# Substitutions in a minibinder against a helix-turn-helix regulator

The target was a helix-turn-helix transcriptional regulator from Mycobacteriales, possibly a single domain of it, and the starting design was a 94-residue minibinder.

Target: MPAPSRSPVTPATREFGRRVAARRHELGLSQERASEIVGVHWTYLGQVERGRRNLSLHNILKIAQGLQIDAGELVSGLPVLAD

Starting design: SEAEEAAARELLRPVLEEIYDRLFARYDESQVDIKVIEERLPGAYLVTIITPDGRVVRFLVPDGMSDEEAERLIDRVLRELERIIDEYLRRQAQ

Predicted starting complex, target first:
Amino acid sequence: MPAPSRSPVTPATREFGRRVAARRHELGLSQERASEIVGVHWTYLGQVERGRRNLSLHNILKIAQGLQIDAGELVSGLPVLAD
Amino acid sequence: SEAEEAAARELLRPVLEEIYDRLFARYDESQVDIKVIEERLPGAYLVTIITPDGRVVRFLVPDGMSDEEAERLIDRVLRELERIIDEYLRRQAQ
């Protein structure tokens, strides 16, 4: 059987990651400290910021809560089109 | 030393990133959420991965681990995680 496909970097995940990094920078937080606040591992947060993760709703909400931003700000207007 | 710890941390990053990459090549992130905790010990990091049903896979990442040792470690960890997660997902599908 074929292996399950990985989530590729897409325009949506790239822009989501950029917004997460931008908000973390606004708060003056390192990835390590932000990840502690959010409740994810710092290597996972690094992958998110680089657009490598297609996050669950749960993790989107955890990130938004930990970075003190409405989840809508992180996801608003994200593209759904294929590259 | 601080230099040794910094080097060890840089070994930890690619190990965990590879685990995430291979895990999420097999499973959808919406189906599987894991928690990863690290603790610095003399000569190693102790890593605990907690699966959605609360079971754990715990392993050491020794300082100075070779690429070949890292690959064997990653393979063993993923085999155990996959066993646990496959069982979890089967129960969810019932």

The binder's first helix formed most of the interface. Along it, Arg9, Arg13 and Leu16 covered the target's Trp42–Thr43 patch, while Glu17, Tyr20, Asp21 and Phe24 met a surface made up of target Tyr44, Gln47, Arg50, Arg52 and Arg53. Binder Glu29 reached target Tyr44 and Arg53 from a loop, and Val36 and Glu38 on the first strand lay against target His41.

All structures and binding effects described here came from computation, not measurement. Each trial was built on the incumbent, the best design up to that point.

## The first helix, the loop and the third strand

Benchmarked against the starting design, the R13Q, F24M, E29V variant of trial 1 ranked far lower for predicted binding. Binder Arg13 had rested on target Trp42 and Thr43, and Phe24 on Arg53, while Glu29 had formed a salt bridge with Arg53 and a hydrogen bond with Tyr44. Valine can make neither bond, but the variant could not be placed reliably and no single substitution could be blamed.

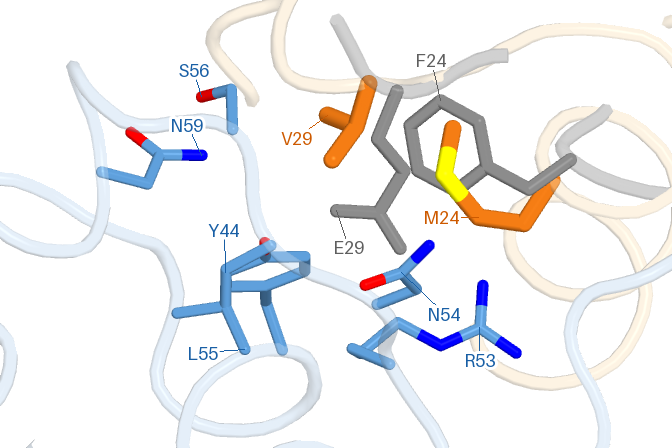
E29V and F24M, laid onto the earlier design's pose near target Tyr44, Arg53 and Asn54, with old side chains gray, new ones orange and target residues blue. Throughout, dashed lines are the polar contacts of just the one model drawn; the discussion ignores those that don't recur across predictions.

With P62L in trial 2, the incumbent was predicted to be outperformed by a wide margin. Neither proline nor leucine at this third-strand position kept contact with the target. Elsewhere, binder Leu12 gained packing on target Trp42, and Tyr20 gained packing and a hydrogen bond with Thr43, while Glu29 lost its packing on Tyr44. The effect appeared indirect, perhaps because leucine, which has the backbone NH that proline lacks, better supported the fold. P62L was carried forward.

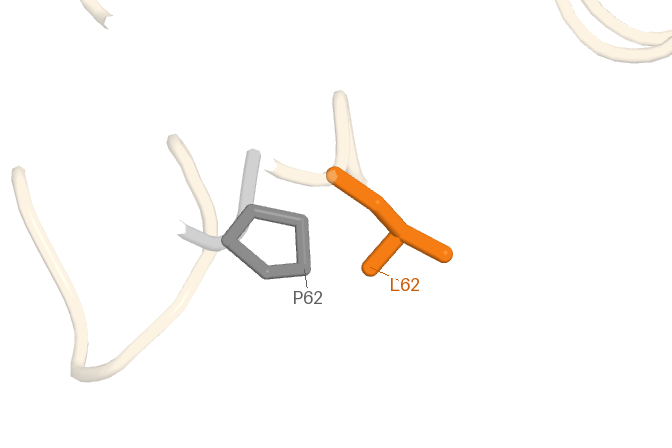
P62L, with no target residue close enough to be drawn.

In trial 3, R22K, E29T and E71M sharply lowered predicted binding, leaving no dependable model of the complex. Binder Arg22 had only grazed target Ser5, and Glu71 on the second helix had no lasting contact. E29T was the likeliest cause, since threonine is short and cannot form a salt bridge with target Arg53, although it was not isolated.

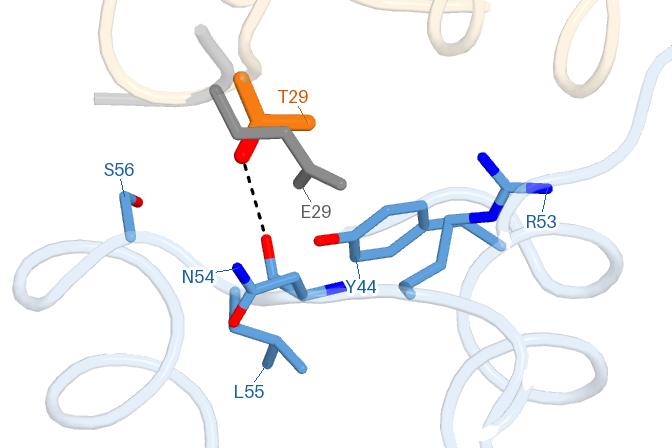
E29T near target Tyr44, Arg53 and Asn54.

## Contacts with the target's loops

Against the incumbent, the D21E variant of trial 4 ranked far lower for modelled binding. Like the aspartate, binder Glu21 paired with target Arg52 and Arg53 and hydrogen-bonded to Gln47; it also added hydrogen bonds to Ser7. However, its packing on Arg6 disappeared, as did binder Tyr20's hydrogen bonds to Thr43 and the Arg53 backbone, and Leu12's contact with Trp42. The extra methylene may have shifted the helix, suggesting that length mattered as well as charge.

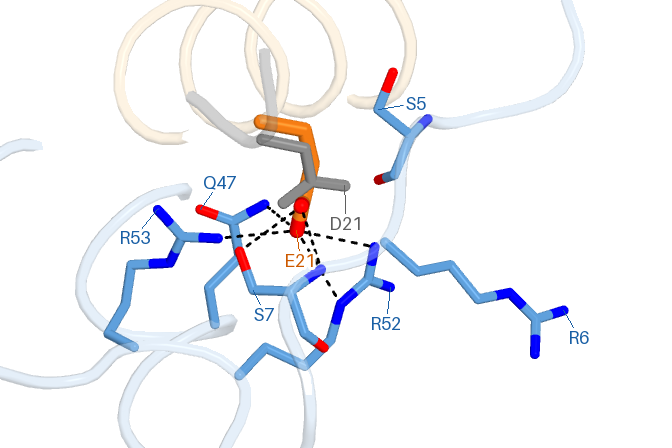
D21E among target Arg6, Ser7, Gln47, Arg52 and Arg53.

When D33Q was made in trial 5, the incumbent remained the better predicted binder. Asp33 in the binder's loop had lain at the fringe of target His58 and Asn59, whereas glutamine hydrogen-bonded to Ser56. That new bond did not explain the decline, though losing a negative charge near a basic surface may have contributed.

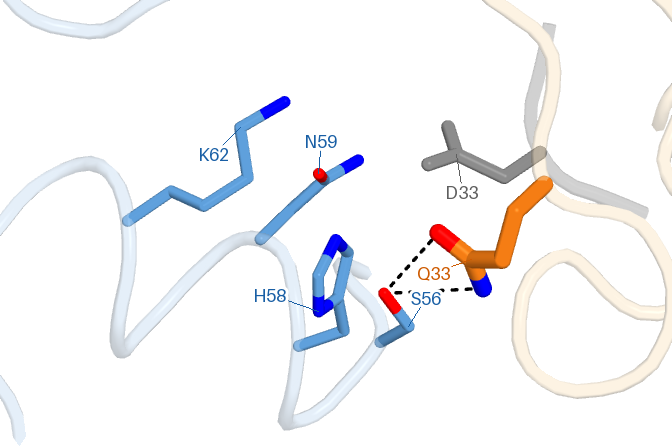
D33Q near target Ser56, His58 and Asn59.

## The His41–Trp42 patch and the first helix

In trial 6, A6R, V36I and E38H greatly reduced predicted binding. Binder position 6 stayed off the target, and Ile36 packed on target His41 as valine had. His38 kept the hydrogen bond to His41 and packed on His41 and Trp42, but no longer hydrogen-bonded to Trp42. Binder Arg13 and Leu16 gained packing on Thr43 and His41, respectively, while Tyr20 lost its hold on Thr43 and Gln47. Bulkier strand residues may have displaced that tyrosine.

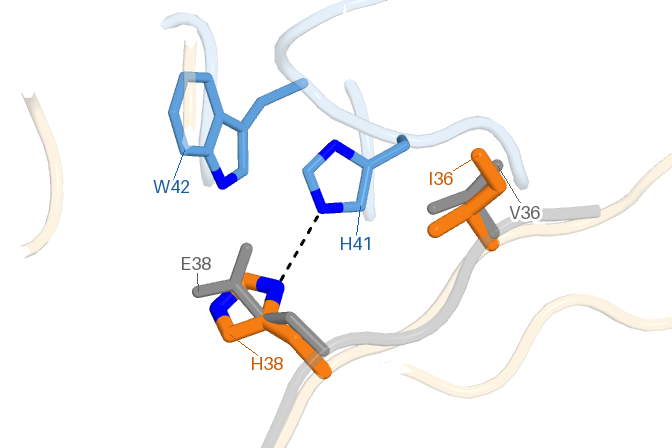
E38H and V36I beside target His41 and Trp42.

The R9G, E17L, E38R variant of trial 7 ranked far below the incumbent for computed binding, and its position on the target was uncertain. Glycine removed binder Arg9's salt bridge with target Glu32 and its cover over Trp42. Leucine could not replace Glu17's salt bridge with target Arg50, and arginine reversed the charge beside His41 and Trp42. Any of these could have contributed.

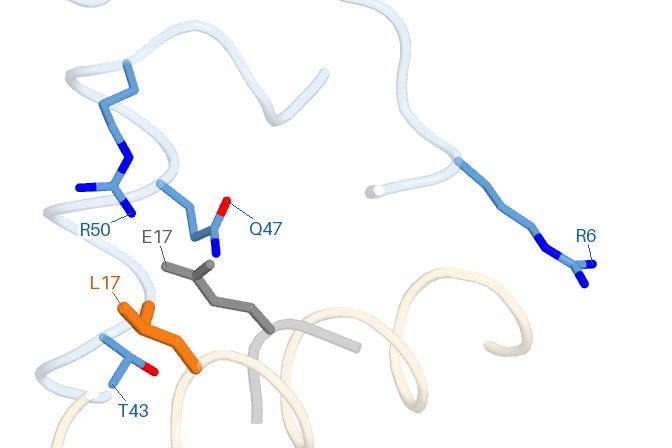
E17L near target Thr43, Gln47 and Arg50.

With R9W, Y20W and E38F in trial 8, the incumbent was by far the better predicted binder. Binder Tyr20 had packed against target Thr43, Tyr44 and Gln47 and hydrogen-bonded to Thr43 and the Arg53 backbone. Tryptophan is larger and has no hydroxyl, and the other new aromatics could not reproduce the polar contacts of Arg9 and Glu38. No reliable arrangement emerged to separate these effects.

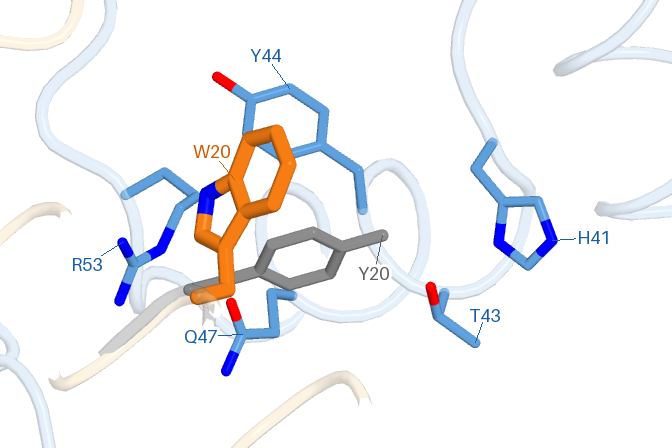
Y20W, laid onto the earlier design's pose near target Thr43, Tyr44, Gln47 and Arg53.

In trial 9, Y20I alone cut predicted binding steeply and left the docking unresolved. Isoleucine is hydrophobic but lacks tyrosine's flat ring, reach and hydroxyl. The site between target Thr43, Tyr44 and Gln47 therefore seemed to need more than a nonpolar side chain.

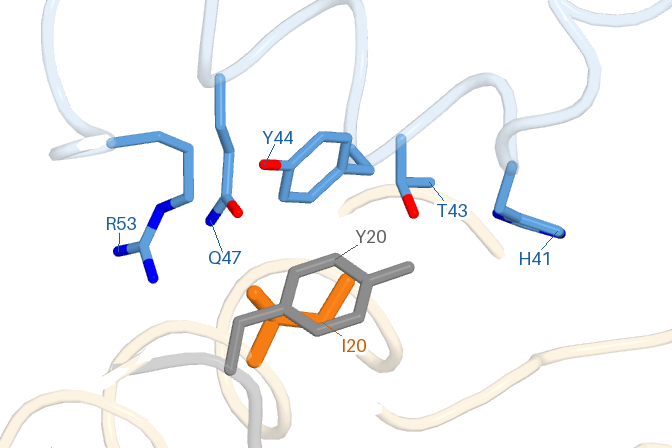
Y20I near target Thr43, Tyr44, Gln47 and Arg53.

Compared with the incumbent, the V36Y variant of trial 10 ranked far lower for predicted binding. Binder Val36 had sat against target His41. A tyrosine ring may have been too large for that space, although no trustworthy complex was obtained to confirm a clash.

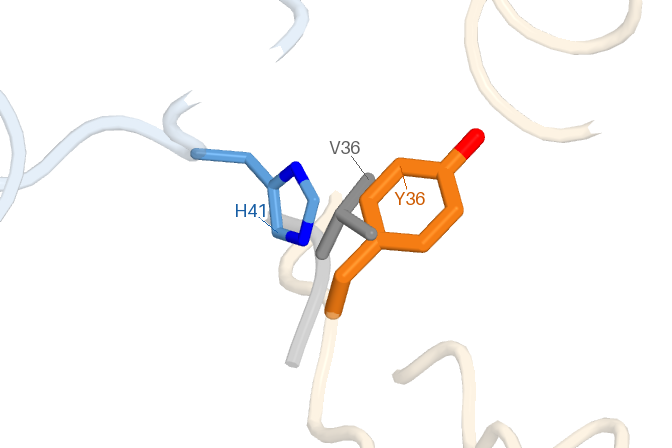
V36Y beside target His41.

## Charged positions and the loop

After R9K, D21K and E71A in trial 11, the incumbent was expected to bind far better than the variant, which had no well-defined placement. Binder Lys9 preserved the charge facing target Glu32, and position 71 had been off the interface. D21K was the main suspect, though not isolated, because it put a positive charge where aspartate had paired with target Arg52 and Arg53.

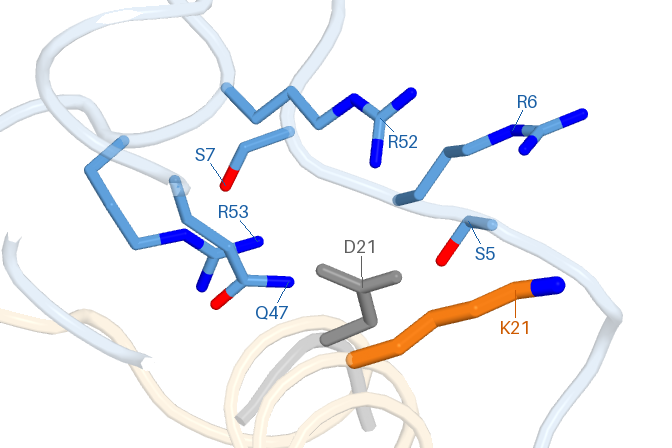
D21K near target Arg6, Gln47, Arg52 and Arg53.

In trial 12, R22M, E38M and E71H lowered modelled binding substantially, again without a credible complex. Methionine could not reproduce binder Glu38's hydrogen bonds to target His41 and Trp42. Arg22 and Glu71 had little or no target contact, but effects on the binder's own fold could not be excluded.

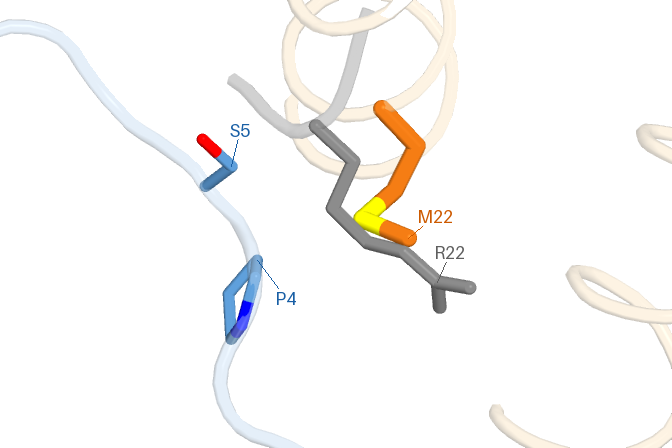
R22M near target Pro4 and Ser5.

Benchmarked against the incumbent, the E29H variant of trial 13 ranked far lower for predicted binding and could not be docked with confidence. Histidine can form hydrogen bonds but offers target Arg53 no negative charge. This single substitution supported the inference that binder position 29 needed a carboxylate within reach of target Arg53 and Tyr44.

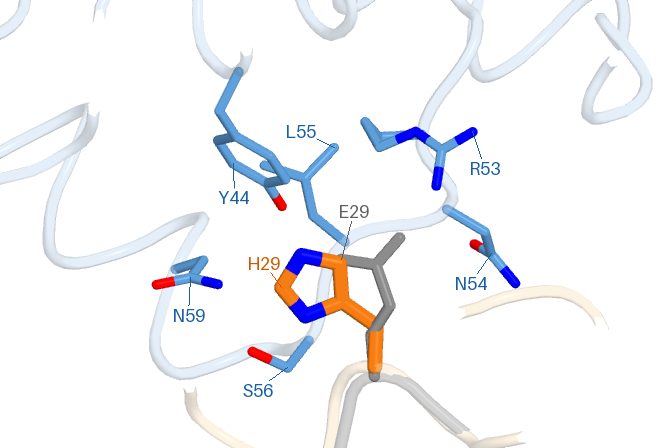
E29H, laid onto the earlier design's pose near target Tyr44, Arg53 and Asn54.

With R9K, E29T and D33L in trial 14, the incumbent stayed far ahead as a predicted binder, and the variant's placement was unreliable. Binder Glu29 and Asp33 both lost their charge, the former giving up its salt bridge with target Arg53. This agreed with the earlier loop trials, but left the effect of lysine opposite target Glu32 unknown.

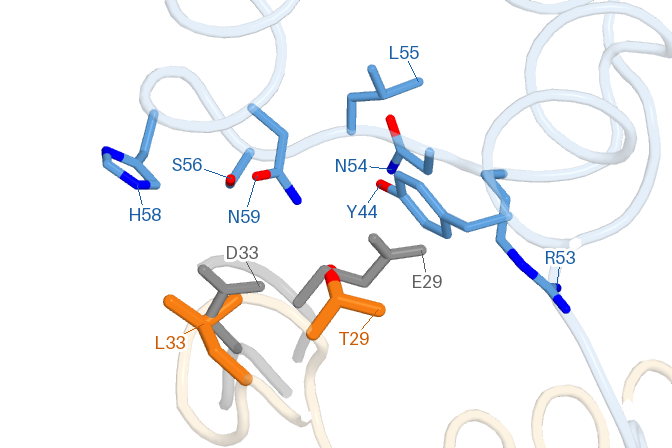
E29T and D33L near target Tyr44, Arg53, His58 and Asn59.

## The Thr43 contact and the strands

In trial 15, L16E strongly lowered predicted binding. Binder Leu16 had packed on target Thr43, and glutamate would probably have been partly buried there without a positive partner. That explanation remained tentative, as the model found no convincing binding mode.

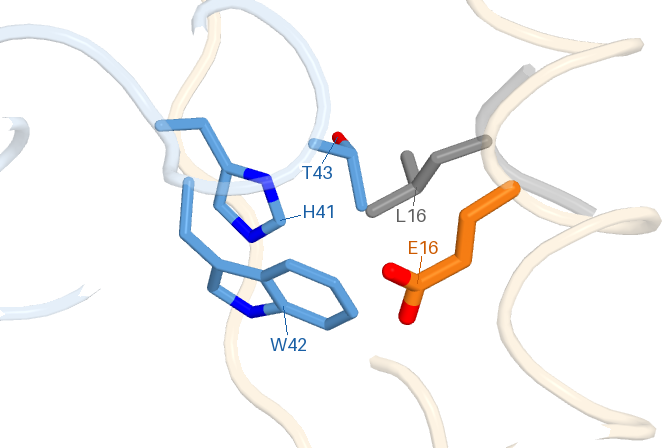
L16E near target His41, Trp42 and Thr43.

Against the incumbent, the P14I, E38S, R55E variant of trial 16 ranked higher for predicted binding. Binder Ser38 kept the hydrogen bond to target His41 and packed against it, while giving up the bond to Trp42. Binder Leu12 also left Trp42. Arg13 gained packing on Thr43 and Leu16 on His41, but both gains had also accompanied the decline in trial 6.

Binder positions 14 and 55 made no persistent target contact. Removing a proline may have steadied the first helix, and R55E made the binder more negative toward an arginine-rich site. None of the three could be credited alone, and all were carried forward.

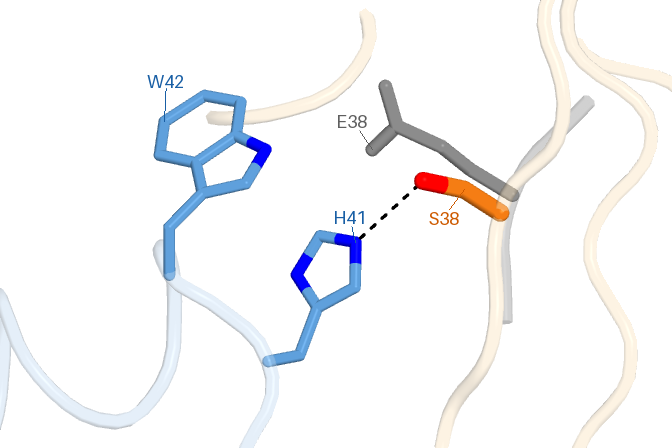
E38S beside target His41 and Trp42.

With A6R, V32I and E39R in trial 17, the new incumbent was roughly matched as a predicted binder and was retained. These positions, in the binder's first helix, loop and first strand, had no steady contact with the target before or after substitution, consistent with their tolerance.

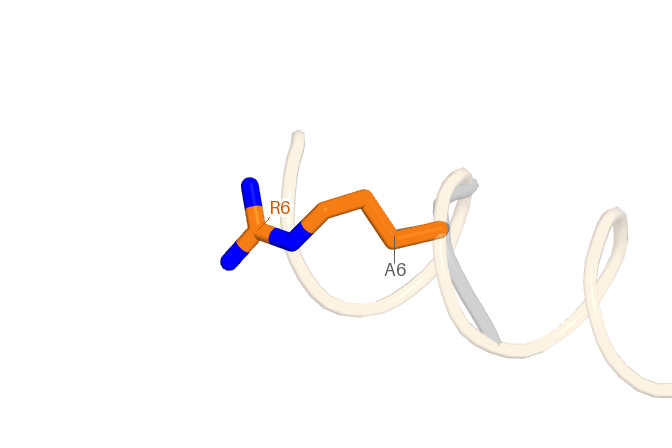
A6R, with no target residue close enough to be drawn.

In trial 18, Y20T, D33H and I37L lowered predicted binding by a large margin. Binder Thr20 made only a hydrogen bond to target Gln47 in place of tyrosine's broad footprint. His33 lost the marginal contact with target His58 and Asn59, Leu37 skimmed His41 as isoleucine had, and Ser38 stopped packing on His41. Binder Leu12 regained Trp42 and Glu17 added a salt bridge with Arg52, evidently without compensating. Given trial 9, loss of the tyrosine was the most plausible cause.

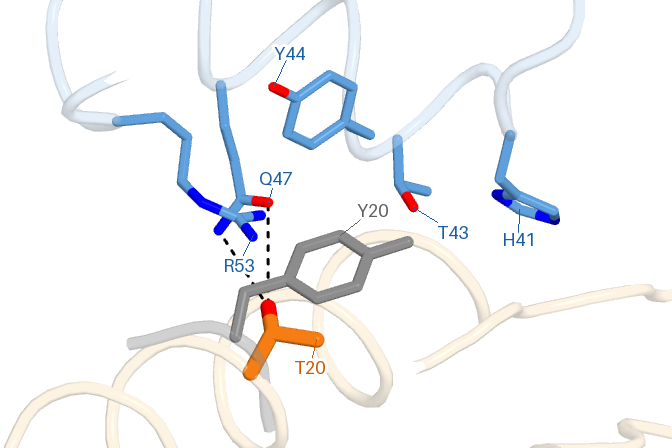
Y20T near target Thr43, Tyr44, Gln47 and Arg53.

## The resulting design

The best design came from trial 16 and carried P14I, E38S, R55E and P62L. It ranked far above the start for predicted binding, and its interface was modelled with confidence.

Final design: SEAEEAAARELLRIVLEEIYDRLFARYDESQVDIKVISERLPGAYLVTIITPDGEVVRFLVLDGMSDEEAERLIDRVLRELERIIDEYLRRQAQ

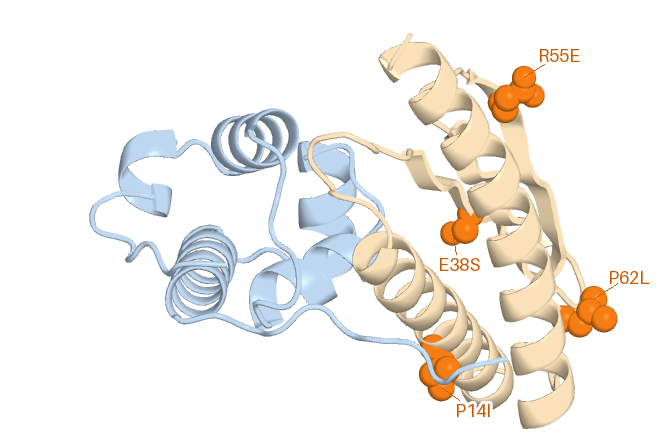
The final complex, with the target pale blue, the binder pale orange and side chains that differ from the start as orange spheres.

## What the target wants from a binder

The predictions favored a helix presenting tyrosine at binder position 20 to target Thr43, Tyr44 and Gln47, with acidic residues facing the target's arginines. Position 21 preferred the short aspartate against Arg52 and Arg53, position 29 preferred glutamate against Arg53 and Tyr44, and position 33 preferred aspartate to glutamine. Around target His41 and Thr43, they favored hydrophobic leucine at position 16 and compact valine at 36, and accommodated a small polar serine at 38.

Binder Arg9 on target Glu32 and Trp42, Arg13 on Trp42 and Thr43, Glu17 on Arg50, and Phe24 on Arg53 completed the modelled interface, although none was tested alone. Behind it, leucine was strongly favored over proline at position 62. The predictions argued against replacing Tyr20, removing the loop's acidic groups, lengthening Asp21, placing an acid at position 16 or crowding target His41 with large side chains.